Substitutions in a nanobody against a ryanodine receptor Ryr domain-containing protein

The target is a ryanodine receptor Ryr domain-containing protein: MENEIELIARVVHQANRVLQLHAGEENLSPKWDEAPEWQTESCIEGVQHALAGVTPITLHELWSDKKRADGWVYGEVKDEVKKTHPCLVPYLRLPESQKIKDLMFLEIVRAFRDHKNASKECWACSELDPKIAEDVANCFVCGRGLS

The starting nanobody, numbered sequentially along its chain, is: QVQLQESGGGLVQAGGSLRLSCAASGNIYSPLNMGWYRQAPGKERELVASIYTRGKTNYADSVKGRFTISRDNAKNTVYLQMNSLKPEDTAVYYCAALYIYGWNPRDTDDGEFDYWGQGTQVTVSS

Every structure and outcome here comes from computation, and none has been measured in an experiment.

1. Given Arg54Thr + Asp107Leu in the binder, we would expect diminished binding. In the starting design, Arg54 in CDR2 forms a salt bridge with target Glu41, while Asp107 in CDR3 pairs with target Lys67 and Lys78 and hydrogen-bonds to Trp63. The candidate cannot be placed reliably on the target. Losing complementary charges is a likely cause, though we cannot divide the blame.

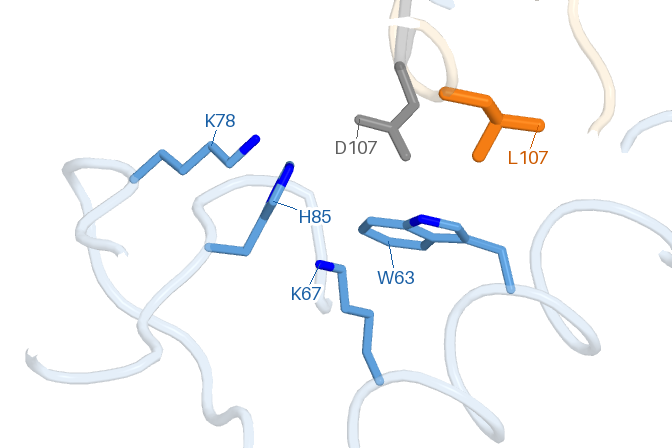
Asp107Leu near target Trp63, Lys67 and Lys78, with the old side chain gray, the new one orange and target residues blue. The close-ups each come from a single predicted structure, whose polar contacts are dashed; the discussion ignores those that don't recur across predictions.

2. Arg106Tyr makes predicted binding weaker. This CDR3 arginine forms a salt bridge with target Asp102, lies against Cys87, Leu94 and Gln98, and hydrogen-bonds with His85 and Gln98. With tyrosine, no dependable complex emerges. A bulky, neutral ring may fit poorly where a flexible, charged chain sits.

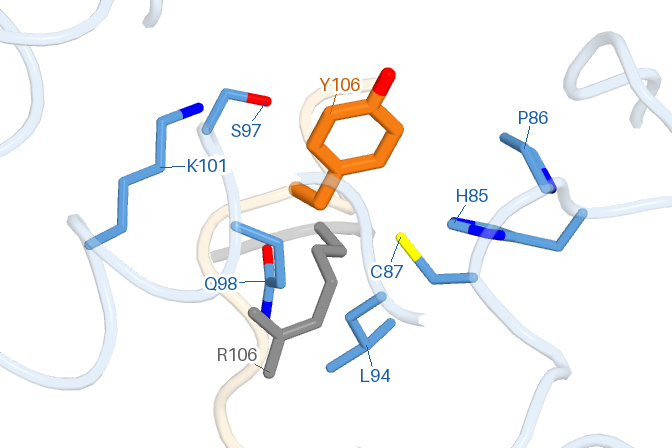
Arg106Tyr among target His85, Cys87, Leu94 and Gln98.

3. Gly102Tyr + Asp109Thr on the binder: computed binding is down against the best design so far. Within CDR3, Gly102 only grazes target Ser42 and Glu45, and Asp109 pairs with target Lys78. The candidate's placement is uncertain, and either crowding by the new ring or loss of the salt bridge could be responsible.

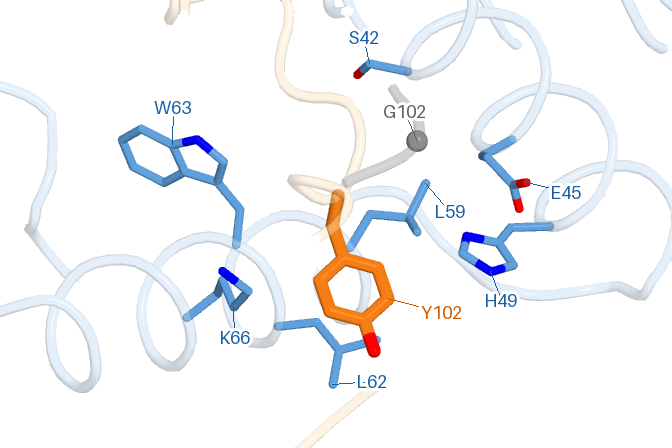
Gly102Tyr beside target Ser42, Glu45, His49 and Leu62.

4. Upon Asn58His + Arg106Tyr, the complex is predicted to form less readily. Binder Asn58 in CDR2 hydrogen-bonds to target Glu37, so this candidate alters that contact along with the arginine's network, and it finds no convincing fit. Arg106Tyr is already unfavorable alone, so we learn little about the histidine.

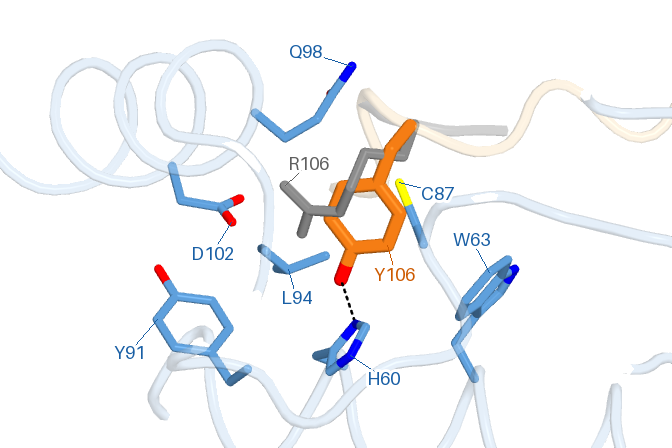
Arg106Tyr with target Trp63, Cys87, Leu94, Gln98 and Asp102.

5. With Asn104Leu + Asp109Pro, the modelled association seems to deteriorate. Binder Asn104 rests against target Trp63, and binder Asp109 supplies a salt bridge to target Lys78. The new contacts cannot be read with confidence. Proline removes the charge and may distort CDR3, but the leucine could contribute too.

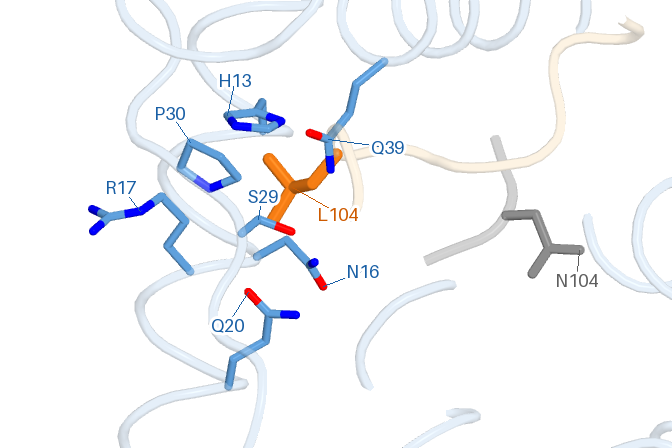
Asn104Leu, overlaid on the earlier design's pose, near target His13, Asn16, Gln20 and Gln39.

6. Given Tyr29Phe + Gly102Lys + Asp110Ser, expected binding is diminished. Binder Tyr29 in CDR1 only brushes target Lys66, and the glycine's contact is also light, but binder Asp110 has a salt bridge to target Lys67. No clear binding mode remains. Losing that bridge and putting a long side chain in place of glycine are both plausible costs.

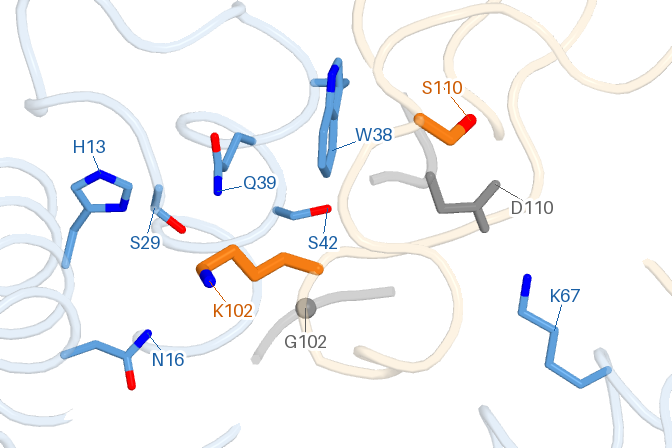
Gly102Lys + Asp110Ser, overlaid on the earlier design's pose, with target Trp38, Ser42 and Lys67.

7. Leu98Ile + Pro105Leu makes computed binding weaker. In the binder's CDR3, Leu98 lies against target Trp38 and Pro105 against target Lys101. Both replacements are hydrophobic, yet the candidate has no well-defined position on the target. Shape may matter here, since isoleucine branches closer to the backbone and leucine lacks proline's restraint on the loop.

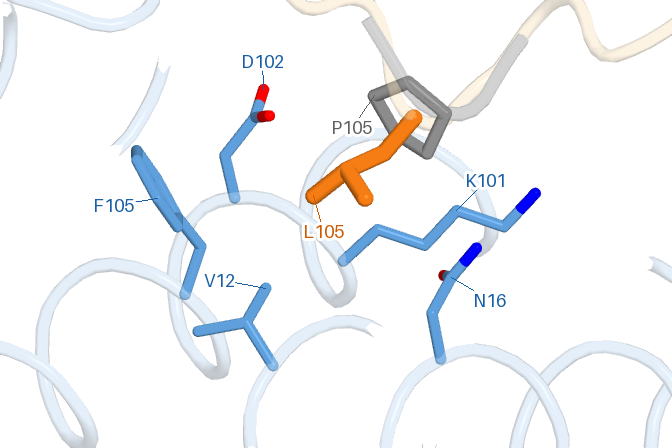
Pro105Leu near target Val12, Lys101, Asp102 and Phe105.

8. Arg106Pro on the binder: predicted binding is about level with the best design so far. Proline gives up the arginine's polar bonds and sits against target Trp63 and Cys87. The binder shifts, bringing its Tyr29 onto target Leu62 and its Thr53 into a hydrogen bond with target Glu45, while its Leu98, Asn104 and Pro105 lose their packing. The new contacts may offset the losses in a way that tyrosine does not allow. We stay with the starting design.

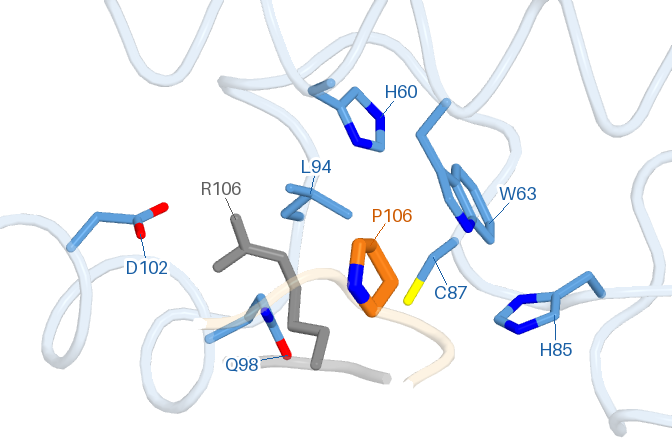
Arg106Pro with target Trp63, Cys87, Gln98 and Asp102.

9. Upon Gly102Glu, the modelled complex forms less readily. This time the glycine changes alone, and that is enough to leave the binder without a trustworthy placement. Glutamate might be repelled by target Glu45, but a need for glycine's small size or flexibility would also fit the tyrosine and lysine candidates.

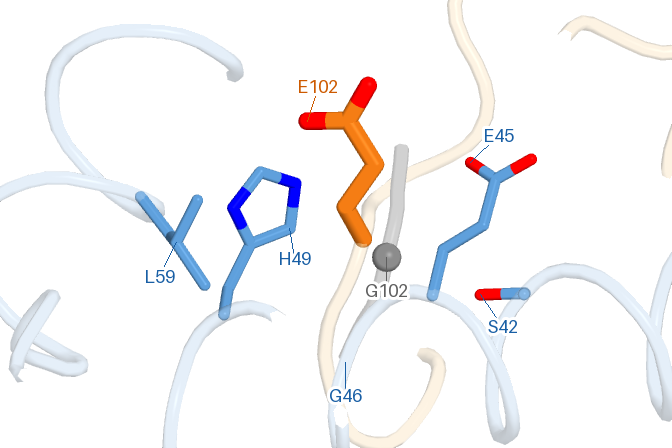
Gly102Glu beside target Ser42, Glu45, Gly46 and His49.

10. With Tyr101Phe, the predicted association improves greatly. Binder Tyr101 in CDR3 lies against target Lys66, whereas phenylalanine also reaches Leu62 and Trp63. Removing the hydroxyl probably lets the ring settle onto this largely nonpolar stretch of helix. The backbone of binder Gly102 gains a hydrogen bond to target Ser42, and binder Thr108 gains one to target Lys78, although binder Asp107 loses its polar bonds to target Trp63 and Lys67. This becomes the best design so far.

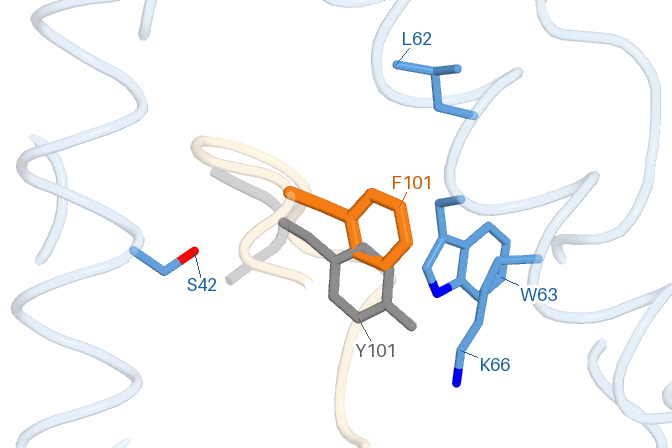
Tyr101Phe with target Ser42, Leu62, Trp63 and Lys66.

11. Given Asn58Phe, we would expect reduced binding. The asparagine hydrogen-bonds to target Glu37, while phenylalanine finds no lasting contact, and binder Lys56 also stops resting against that glutamate. The target's carboxylate appears to want a polar partner, which a phenyl ring cannot provide.

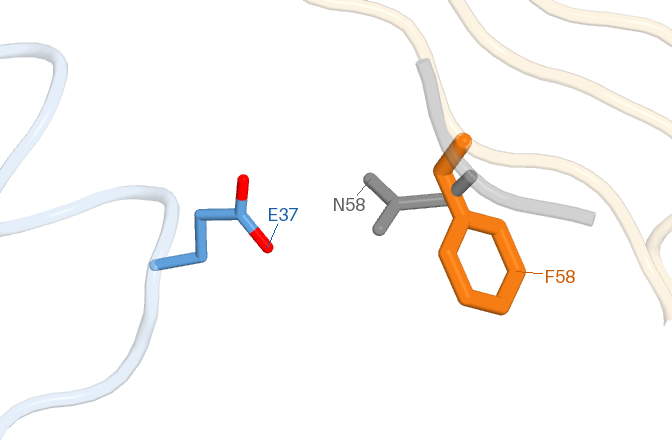
Asn58Phe beside target Glu37.

12. Phe101Ser + Asp107Glu makes predicted binding far weaker. Before the change, binder Phe101 spans target Leu62, Trp63 and Lys66, and binder Asp107 leans on the same Trp63. Afterward, no reliable arrangement is found. Serine is probably too small and polar to cover this patch, though the longer acid may also interfere.

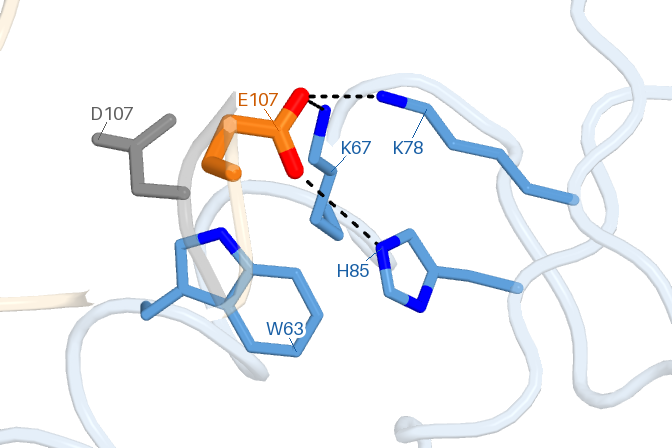
Asp107Glu near target Trp63, Lys67, Lys78 and His85.

13. Phe101Trp + Asp110Asn on the binder: computed binding is up against the best design so far. Tryptophan keeps the contacts with target Leu62, Trp63 and Lys66. Binder Asp110 at this stage makes a backbone hydrogen bond to target Trp38, which asparagine only skims. Elsewhere, binder Gln1 gains a hydrogen bond to target Asp70, and binder Asp114 no longer sits close to that like charge. Less repulsion may help, but neither substitution is tested alone. Both are carried forward.

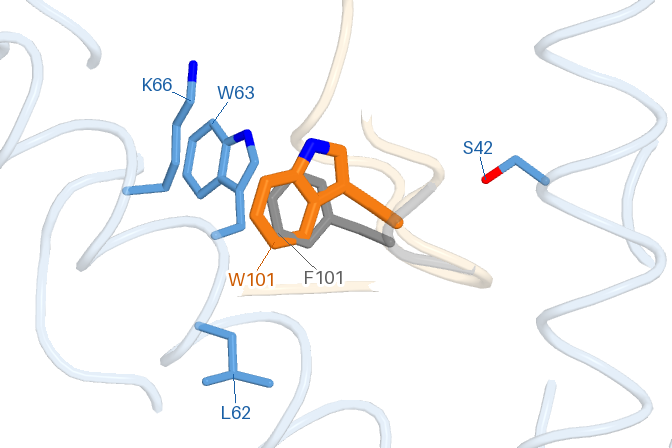
Phe101Trp with target Ser42, Leu62, Trp63 and Lys66.

14. Upon Asn33Ala + Trp103Tyr + Tyr115Glu, the complex is predicted to form more readily. Binder Tyr115 hardly reaches target Lys66, whereas glutamate lies against it and forms a salt bridge, albeit near target Asp70. Binder Trp103 fills a broad site including target Val12, Asn16, Cys43 and Phe105, of which tyrosine keeps only Phe105. Binder position 33 in CDR1 has no steady contact either way, but its neighbor Leu32 now meets target Glu41 and Ser42. The salt bridge and CDR1 packing may outweigh the smaller ring's losses. All three substitutions are kept.

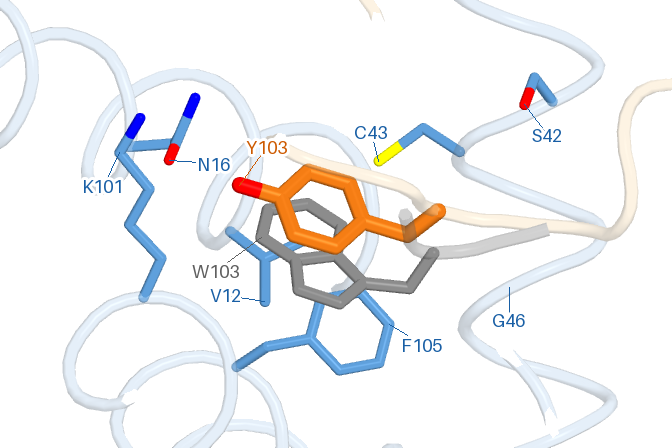
Trp103Tyr among target Val12, Asn16, Cys43 and Phe105.

15. With Tyr52Leu + Glu115Tyr, the modelled association deteriorates sharply. Binder Tyr52 in CDR2 covers target Glu37, Trp38 and Glu41 and hydrogen-bonds to the backbone of Trp38. Leucine has neither ring nor hydroxyl, and reverting binder Glu115 removes the charge that pairs with target Lys66. The candidate has no credible docked position, and either loss could be the reason.

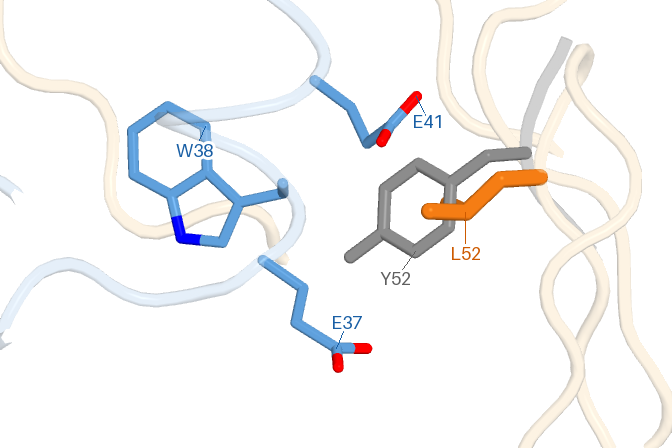
Tyr52Leu beside target Glu37, Trp38 and Glu41.

16. Given Trp101Phe + Tyr103Trp, we would expect improved binding. Phenylalanine still covers target Leu62, Trp63 and Lys66, while the restored tryptophan extends beyond target Phe105 to Val12, Asn16, Cys43 and Lys101. Binder Arg54 also gains a salt bridge to target Glu6. Fuller packing by the tryptophan is a reasonable explanation, although the two substitutions arrive together. Both are kept.

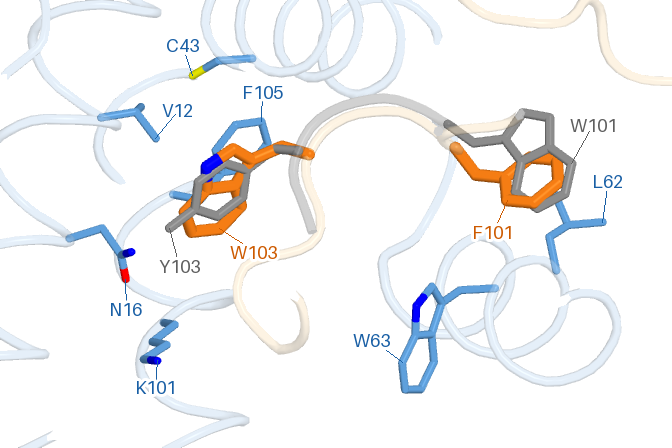
Trp101Phe + Tyr103Trp with target Val12, Cys43, Leu62, Trp63 and Phe105.

Candidate 16 is the best design overall, with predicted binding far better than the start and a confidently modelled interface. Its net changes are Asn33Ala + Tyr101Phe + Asp110Asn + Tyr115Glu, and its sequence is: QVQLQESGGGLVQAGGSLRLSCAASGNIYSPLAMGWYRQAPGKERELVASIYTRGKTNYADSVKGRFTISRDNAKNTVYLQMNSLKPEDTAVYYCAALYIFGWNPRDTDNGEFDEWGQGTQVTVSS

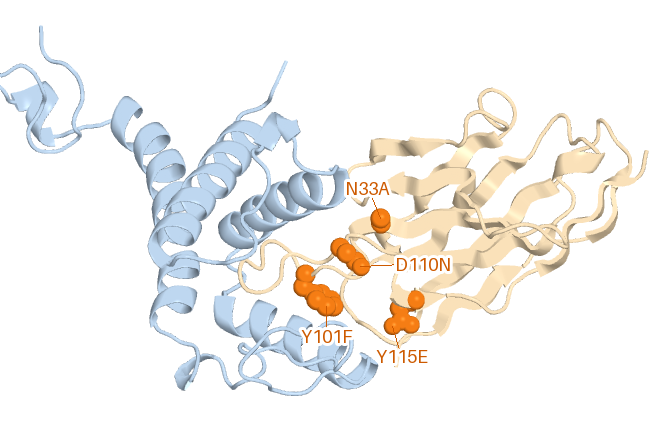
The whole final complex, with the target pale blue, the binder pale orange and side chains that differ from the start as orange spheres.

So what does this target want? The predictions favor an aromatic ring without a hydroxyl at binder position 101, against target Leu62, Trp63 and Lys66. Phenylalanine gives the only gain traced to a single substitution, and tryptophan also fits. Next along the binder, they favor glycine at 102 and tryptophan at 103, which fills the site around target Phe105 more fully than tyrosine does.

Around that core, the favored design offers polar and charged partners. In CDR2, Tyr52, Arg54, Lys56 and Asn58 meet the target helix bearing Glu37, Trp38 and Glu41. In CDR3, Arg106 pairs with target Asp102, Asp107 with target Lys78, and Glu115 with target Lys66. Binder Ala33, Asn110 and Glu115 improve predicted binding as a group, with their separate shares unknown.

The predictions argue most directly against glutamate at binder position 102, phenylalanine at 58 and tyrosine at 106, although proline at 106 is tolerated with a shifted pose. On the less certain evidence of combined substitutions, they also discourage other large side chains at 102, removing the rings at 52 or 101, and giving up the aspartates at 107 or 109.